# Fitting a minibinder to a Synechococcaceae AraC family regulator

How do you cover a patch of leucines and phenylalanines when glutamines, histidines and acidic side chains sit in among them? A binder has to shield the greasy groups from water while giving any polar group it buries a new partner. That is the problem at this mostly helical site on an AraC family transcriptional regulator from Synechococcaceae.

The target sequence, which may be one domain of the protein: MAYTAQPLDRYEGHRIILKAIHYFSEHYAEALTIPKLSRDLRISLIHLEAAFDLLKGKTAHQALIDYRLSRLCDQMSHDPSAHIGQLLARCGLQDEGHSLFSAFHHANEAFISCFGIDLVEFHQQCCLAELARLQRPQGPFSDDSAPLHGTPSHQTRLMTRFHRPV

The starting minibinder, 83 residues long: MRRPPVVLGVIFKRGRYLIETAYFEGGSVYVDREVARSREELKAALRRVLRRLRRELRRNPDGGRELRINIRFIERVLEILDR

In silico complex, binder last:
């Protein structure tokens, strides 16, 4: 398909997005850059960004961040007792050169932008749901959609706070 | 810059409750983990933290979004534990 600034047809854009999302699923926690994604997939930066603009309405970098945030939601929902700093690191949301406080601040801003709610509040909601489950006798269960627990995807949020070292 | 302590979470692990609180001194963060082995120990610890956070919010009502989030969290945990 075209290797220049040619318009991208939707079929080829969809194929590019599927390849990129599959790559994210394997590498999102790593120090991944969009130029590296482009090289590894052998898709030009121009076509990669055109596909994300056309089909997702965002840059490839923003798509990576949103993917990482969705993984964070899933991990918090499944393991609300995990320390939030560990969760950020496991989701690729803490860079080696940044303090935990800085990483948390940036993740929270992105989380609010992506989901409309504070990361602390989401994590606290996950903790509350777990505590409520542990305090109730298990009777005949309801088969209704799970609330926060057991629901994959972009659920609402909780968090902890760390203050950065100097 | 000195900041008030913040309740980071109440975590249930290996049959015990862990209360994590961050303290901010001299540009550093210290995380304290208090263990509660019973519902009553946990409630007592949470009530102590709640009183401290409410006092800090009264002293600085405008800067307290984070304090209000943590206060609501502790109130909700206590509601669950009081059932």
């Amino acid at each position: 398909m075209a290797y220049t600034a040619q318009p991208l047809d939707r079929y080829e854009g969809h194929r590019i997005i599927l390849k990129a999302i599959h790559y994210f699923s394997e590498h999102y926690a790593e120090a991944l850059t969009i130029p590296k994604l482009s090289r590894d997939l052998r898709i030009s930066l121009i076509h990669l960004e055109a596909a994300f603009d056309l089909l997702k309405g965002k840059t490839a970098h923003q798509a990576l961040i949103d993917y990482r945030l969705s993984r964070l939601c899933d991990q918090m929902s499944h393991d609300p007792s995990a320390h939030i700093g560990q969760l950020l690191a496991r989701c690729g949301l803490q860079d080696e050169g940044h303090s935990l406080f800085s990483a948390f601040h940036h993740a929270n801003e992105a989380f609010i932008s992506c989901f409309g709610i504070d990361l602390v509040e989401f994590h606290q909601q996950c903790c509350l749901a777990e505590l409520a489950r542990l305090q109730r006798p298990q009777g005949p269960f309801s088969d209704d959609s799970a609330p926060l627990h057991g629901t994959p995807s972009h659920q609402t949020r909780l968090m902890t706070r760390f203050h950065r070292p100097v | 810059m000195r900041r008030p302590p913040v309740v980071l979470g109440v975590i249930f692990k290996r049959g015990r409750y862990l209360i994590e609180t961050a303290y901010f001194e001299g540009g550093s963060v210290y995380v304290d983990r208090e263990v509660a082995r019973s519902r009553e120990e946990l409630k007592a610890a949470l009530r102590r933290v709640l009183r401290r956070l409410r006092r800090e919010l009264r002293r600085n009502p405008d800067g307290g979004r984070e304090l209000r989030i943590n206060i609501r969290f502790i109130e909700r945990v206590l509601e669950i534990l009081d059932r």

Nothing here is measured: the structures are predicted, and every effect on binding comes from a model's assessment of the interface.

At the start, the binder lays its second helix along the target from D118 to Q135, and its three strands and first helix add further contacts. Each mutant is built on, and compared with, the working design, meaning the best one so far. Swaps always refer to binder residues.

## 1. I11Q+R72I

I11, on the first strand, rests against target S81, while R72, on the second helix, has no stable partner on the target. The pair is predicted to weaken binding and is dropped.

The model cannot place this mutant reliably, so there are no new contacts to read. A longer, polar glutamine may suit position 11 poorly, but the lost charge at 72 could also matter.

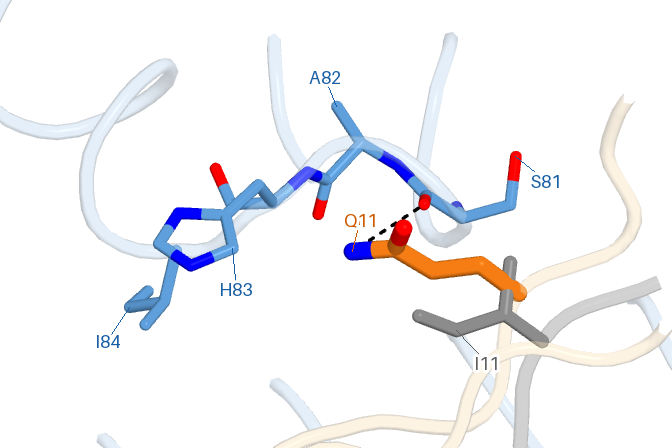
I11Q near target S81, A82, H83 and I84, with the old side chain in gray, the new one in orange and target residues in blue. Here and below, any dashes link polar atoms that lie close in one sampled model; the text counts only contacts that most of the models share.

## 2. I11V+I69R

This time I11, beside target S81, is shortened, and I69, which leans on target E121 from the second helix, becomes arginine. Predicted binding is essentially unchanged, and the starting design stays.

In a shifted pose, V11 meets target P80 and S81, binder V10 reaches target L131, and binder K13 touches target S81. R69 forms a salt bridge to target D118 and lies against V120 and E121. These additions bring no net gain, perhaps because pulling charged groups out of water offsets the benefit of pairing them.

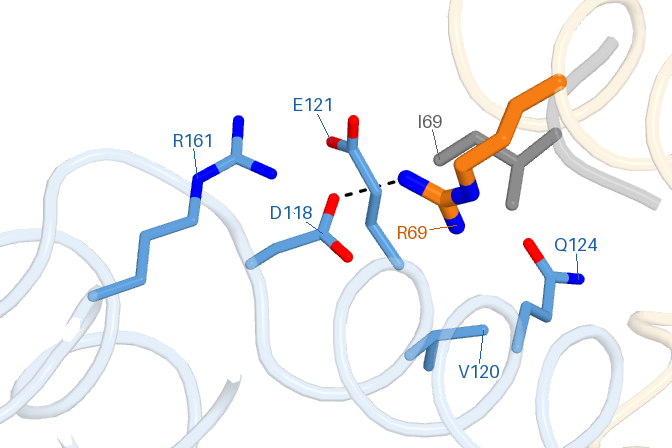
I69R with target D118, V120, E121 and Q124.

## 3. Y17W+R33H

Y17, on the second strand, touches target L131 and hydrogen bonds to Q135. R33, on the third strand, only grazes target H83. The swaps are predicted to be harmless but offer no advantage, so neither is kept.

The pose shifts, with W17 still on target L131 but missing the hydrogen bond, and H33 making no lasting contact. This suggests that neither the tyrosine hydroxyl nor the arginine is essential here.

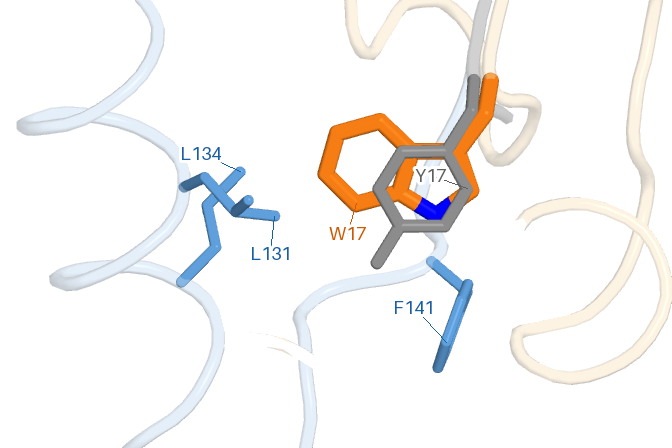
Y17W near target L131, L134 and F141, with the old binder overlaid on the new pose.

## 4. A22S+F24L

A22 and F24 both lie on the second strand, and neither holds a steady contact with the target. Computed binding goes down, leaving the working design as it is.

No dependable pose emerges, and the original contacts do not explain the loss. An effect on the binder's own sheet is possible.

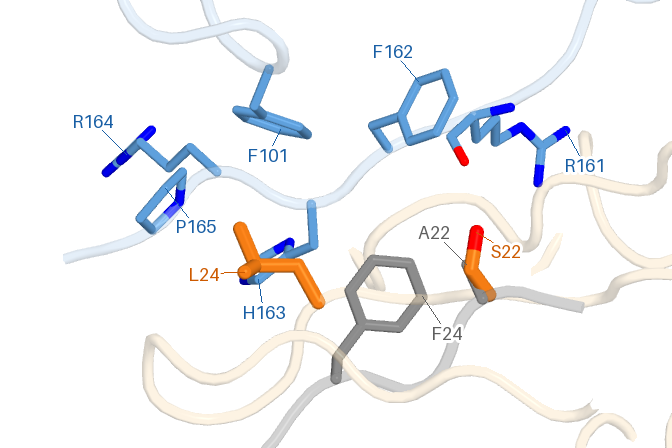
A22S+F24L overlaid on the earlier pose, near target F101 and R161 through P165.

## 5. F24Y+R33E

F24, with no settled target partner, gains a hydroxyl, and R33, brushing target H83, has its charge reversed. The calculation disfavors the combination, and it is set aside.

The mutant's placement is uncertain. Mutant 3 tolerates histidine at 33, so simply losing arginine seems an unlikely cause, but the effects of the new acid and the new hydroxyl cannot be separated.

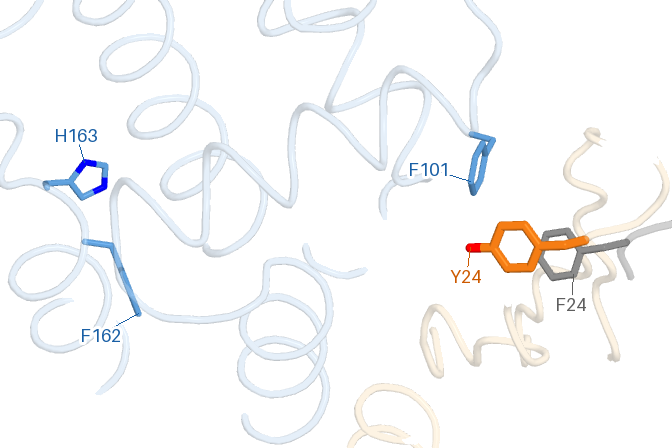
F24Y with target F101, F162 and H163.

## 6. G9Q+F24N

G9, on the first strand, and F24 both become amides. Neither original residue engages the target consistently. Computed binding stays about level, and the swaps are not carried forward.

The binder shifts so that Q9 touches target H123 and N24 touches target F101. Binder V6 gains target F104, while binder Y17 loses its packing against target L131, and these changes may roughly cancel. At least alongside Q9, position 24 can do without an aromatic ring.

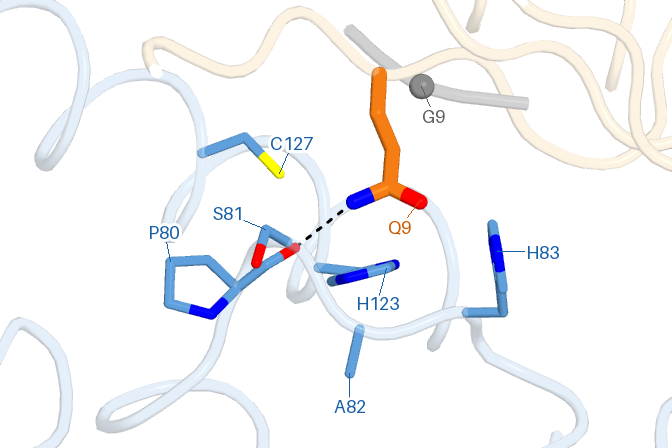
G9Q with target P80 through H83, H123 and C127.

## 7. R3S+I11L

R3 sits in a loop and makes glancing contact with target F101. I11, against target S81, changes to its isomer leucine. Together they are predicted to be harmful, and both are discarded.

The model finds no convincing arrangement. Leucine lacks the beta branching that suits isoleucine and valine to strands, as does the glutamine of mutant 1. That is a plausible common thread, although R3S may contribute.

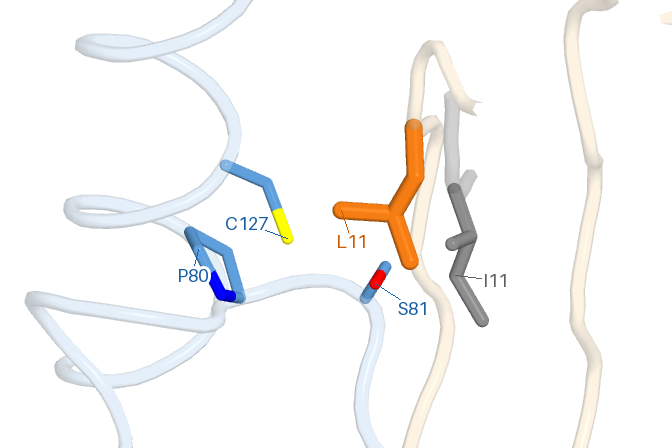
I11L with target P80, S81 and C127.

## 8. V77L+L81Y

Both swaps enlarge side chains near the end of the second helix, where V77 contacts target L131 and L81 contacts target Q135. Predicted binding is reduced, so the original residues remain.

Without a trustworthy pose, the reason is a guess. The two helices may already fit closely enough that extra bulk pushes them apart.

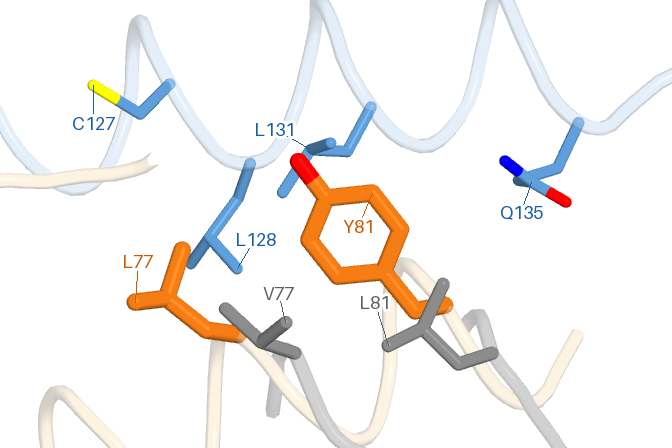
V77L+L81Y superimposed on the earlier pose, with target C127, L128, L131 and Q135.

## 9. R65K+I80Y

Early in the second helix, R65 forms salt bridges with target D118 and E121. Near its far end, I80 nestles among target L128, L131, A132 and Q135. This mutant is disfavored by the calculation and is not kept.

It has no well-defined binding mode. Tyrosine may be too large for the space around I80, and lysine, though still positive, cannot reproduce arginine's spread of hydrogen bonds. Either could account for the result.

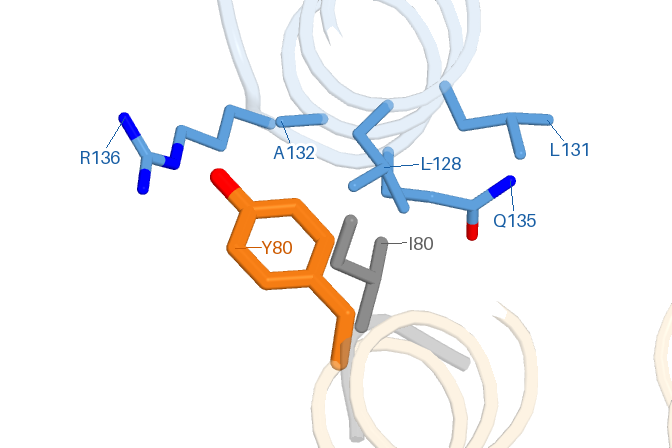
I80Y placed on the earlier pose, among target L128, L131, A132, Q135 and R136.

## 10. I11V+I80T

Valine again replaces I11 beside target S81, while threonine replaces I80 against target L128, L131, A132 and Q135. The pair is predicted to weaken binding, and the starting design stands.

The complex cannot be modelled with confidence. Because mutant 2 tolerates I11V, suspicion falls mainly on T80, which would offer less carbon surface and put a hydroxyl beside the target's leucines. The partner swaps differ, so this remains an inference.

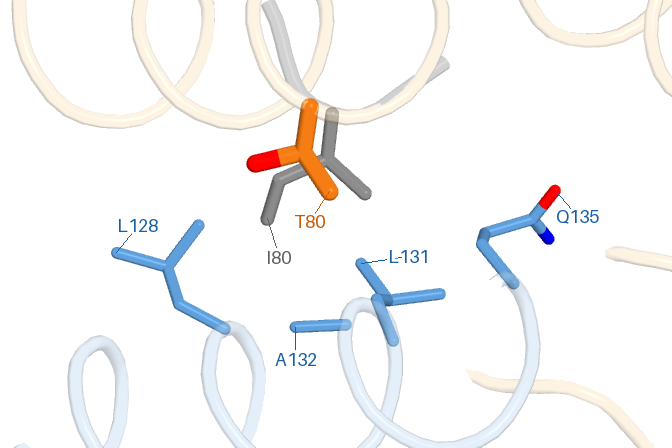
I80T overlaid on the earlier pose, with target L128, L131, A132 and Q135.

## 11. V7D+I69R

V7, on the first strand, only skims target Q124, and I69 rests on target E121. Both become charged. Predicted binding is improved, and this mutant becomes the working design.

In the shifted pose, D7 lies against target V120 and H123 and hydrogen bonds to the histidine. R69 again pairs with target D118 while covering V120 and E121, and binder L8 gains a backbone hydrogen bond to target Q124. In exchange, binder R65 loses its bridge to target D118, and binder Y17 comes off target L131.

R69 makes the same contacts in mutant 2 without a gain, which points toward D7 or the combination. Charges may work here because each finds a complementary partner.

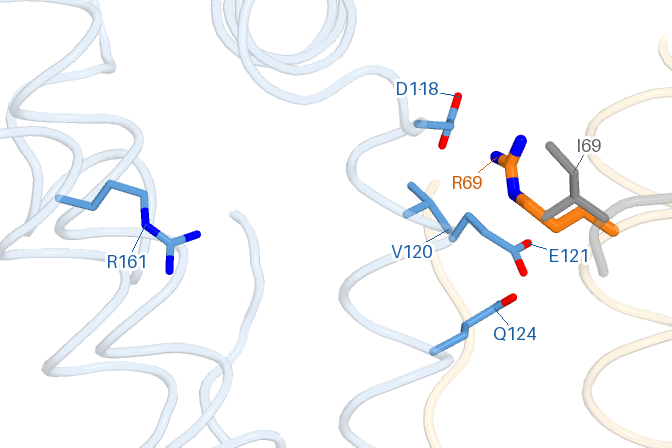
I69R alongside target D118, V120, E121, Q124 and R161.

## 12. I11V+E25S

I11, still on target S81, is trimmed to valine, and E25, a second-strand residue with no regular target contact, becomes serine. Computed binding goes up sharply, and both swaps join the working design.

V11 fits against target P80 and S81, binder V10 reaches target L131, and binder Y17 returns to that leucine. S25 has no steady partner.

A smaller residue that keeps its beta branch may let the sheet settle closer. Yet I11V brings no gain in mutants 2 and 10, so any benefit appears to depend on context, possibly on D7. Removing the charge at 25 could also help indirectly.

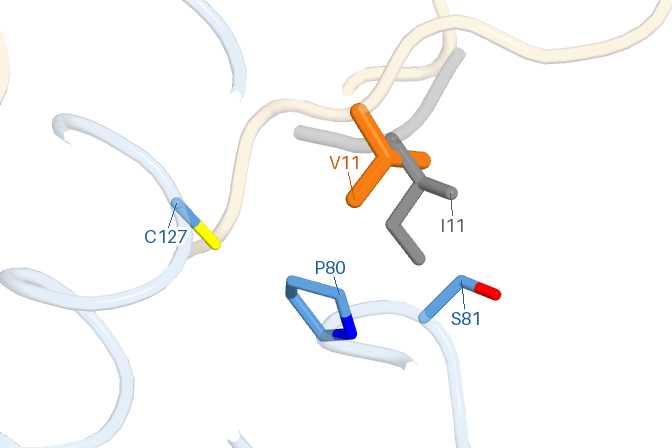
I11V with target P80, S81 and C127.

## 13. V29H+F73W

In the current pose, V29 on the third strand touches target L100, and F73 on the second helix covers target Q124, C127 and L128. Enlarging both is predicted to be harmful, so neither swap is retained.

H29 keeps target L100 and adds G85. W73 stays on target Q124 and L128 and hydrogen bonds to the Q124 backbone, but loses C127. Phenylalanine's fit may be worth more than the new bond, though the histidine could share the blame.

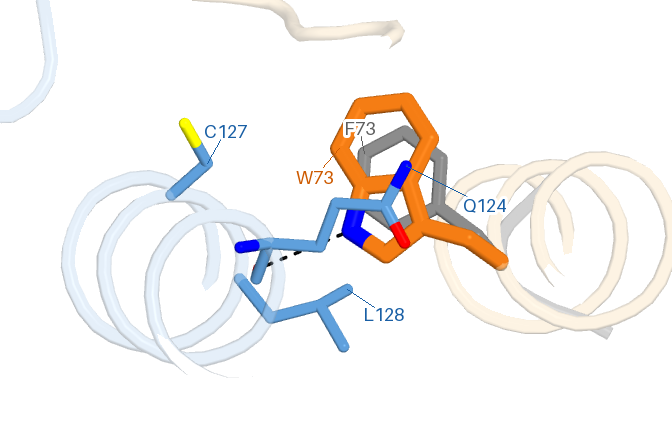
F73W with target Q124, C127 and L128.

## 14. P4L+F12N

P4 is a loop residue with no persistent target contact, whereas F12, on the first strand, lies against target L134. Predicted binding is greatly reduced, and the mutant is dropped.

The binder adopts a different pose in which neither L4 nor N12 holds on to the target. A small amide probably cannot replace an aromatic ring against leucine, and removing proline may also loosen the loop.

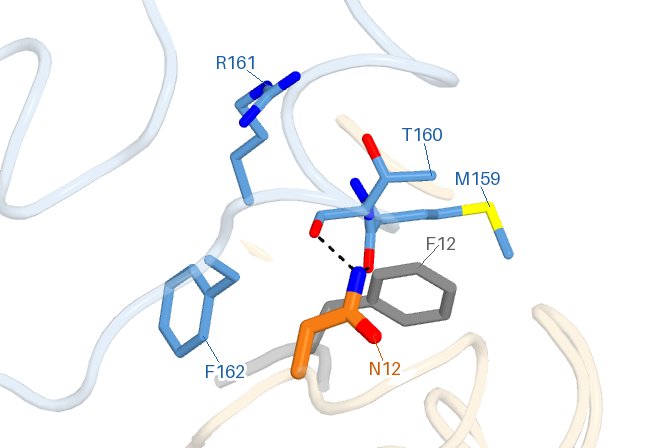
F12N near target M159, T160, R161 and F162, with the old binder superimposed on the new pose.

## 15. F24I+R39A

F24, unengaged at the start, now sits against target L100, F101 and F104. R39, on the first helix, hydrogen bonds to target Q135. With both replaced, computed binding goes down steeply, and the working design is unchanged.

No reliable pose is found. Isoleucine may cover the aromatic patch poorly, and alanine cannot supply arginine's hydrogen bond. The tolerance of F24N in mutant 6 comes from a design in which F24 does not yet occupy this patch.

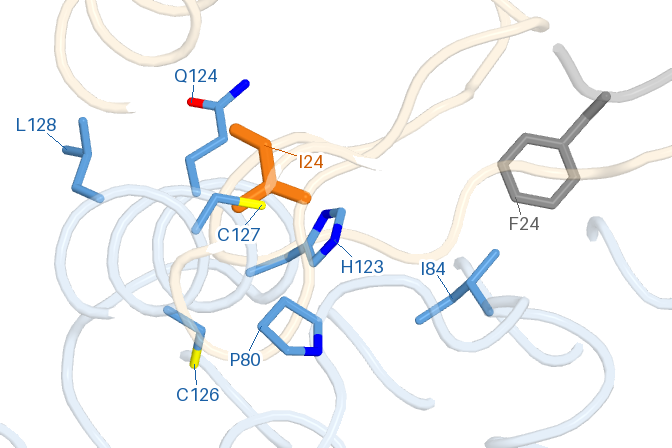
F24I overlaid on the earlier pose, with target P80, I84, H123, Q124 and C127 among the residues drawn.

## 16. V29E+G64A

V29, against target L100, becomes an acid, and G64, a second-helix residue without a stable target contact, gains a methyl group. The pair is predicted to strengthen binding and is carried forward.

E29 hydrogen bonds to the backbone of target G85, while A64 remains unengaged. Binder D7 adds target I84, binder E20 hydrogen bonds to target H83, and binder V77 adds target L128. A backbone hydrogen bond between binder G27 and target L100 is lost.

A carboxylate is a good partner for an exposed backbone NH near the start of a helix, which may be what target G85 offers. Alanine may also steady the binder's helix, so neither swap can take sole credit.

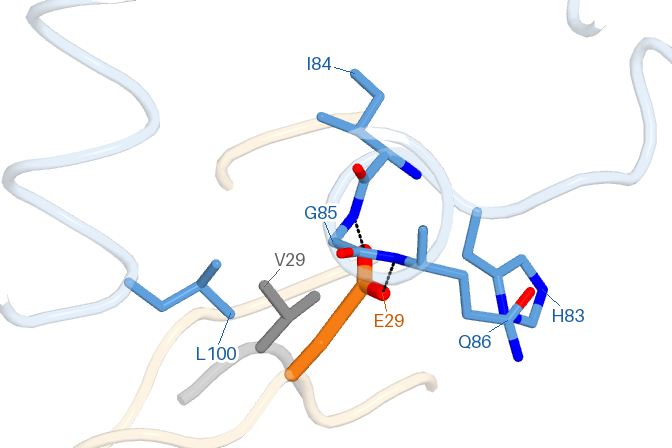
V29E with target H83, I84, G85, Q86 and L100.

## 17. R69K+F73T

R69 bridges to target D118 and lies over V120 and E121, while F73 covers target Q124, C127 and L128. The calculation strongly disfavors this pair of replacements, and both are rejected.

The model cannot settle on a placement. Threonine is probably too small to cover the ring's footprint, and lysine may pair less well with the target's aspartate.

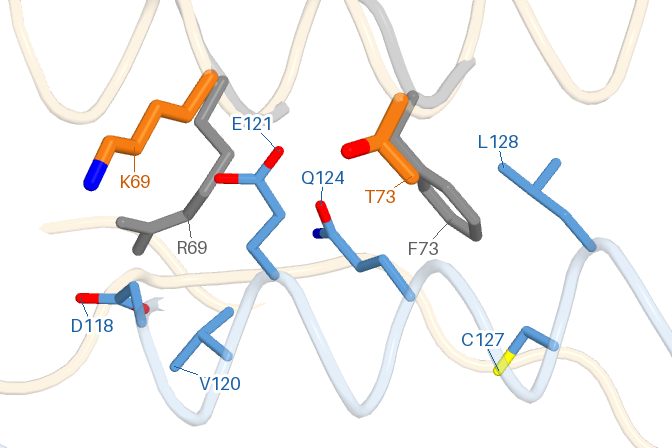
R69K+F73T placed on the earlier pose, with target D118, V120, E121, Q124, C127 and L128.

## The best design and what the target wants

The best design is mutant 16, which carries V7D+I11V+E25S+V29E+G64A+I69R and is predicted to bind far better than the start.

Its sequence: MRRPPVDLGVVFKRGRYLIETAYFSGGSEYVDREVARSREELKAALRRVLRRLRRELRRNPDGARELRRNIRFIERVLEILDR

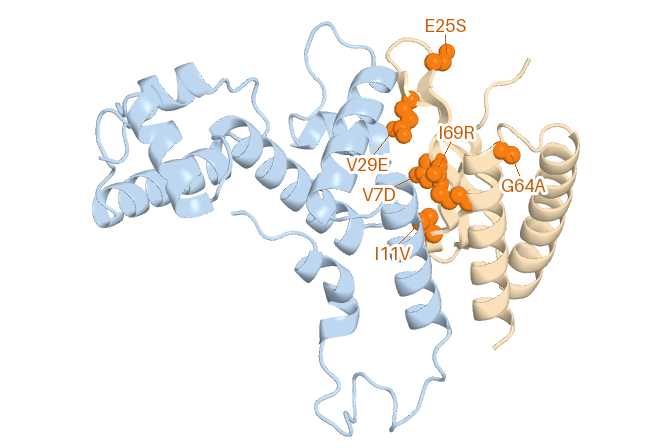
The whole final complex, with the target in pale blue, the binder in pale orange and the side chains that differ from the start as orange spheres.

The predictions favor a closely fitted nonpolar face along the target helix running through Q124 to Q135, supplied by binder F73, V77, I80 and L81. From the sheet, V10 and Y17 cover target L131, F12 covers target L134, and F24 covers target L100, F101 and F104. Against target P80 and S81, the preferred design has a small, beta-branched valine at 11.

Around that surface, they favor polar groups with specific partners: arginine at 69 for target D118, aspartate at 7 for target H123, and glutamate at 29 for the target G85 backbone. Binder E20 bonds to target H83, while binder N70 and L8 bond to target Q124.

The calculations argue against extra bulk at binder positions 73, 77, 80 and 81, small polar residues at 12, 73 and 80, and glutamine or leucine at 11. Lysine in place of a bridging arginine also looks risky, as does removing the ring at 24 once it is engaged. Because every swap is tested with a partner, these preferences are inferred from pairs, and each is worth rechecking whenever the pose moves.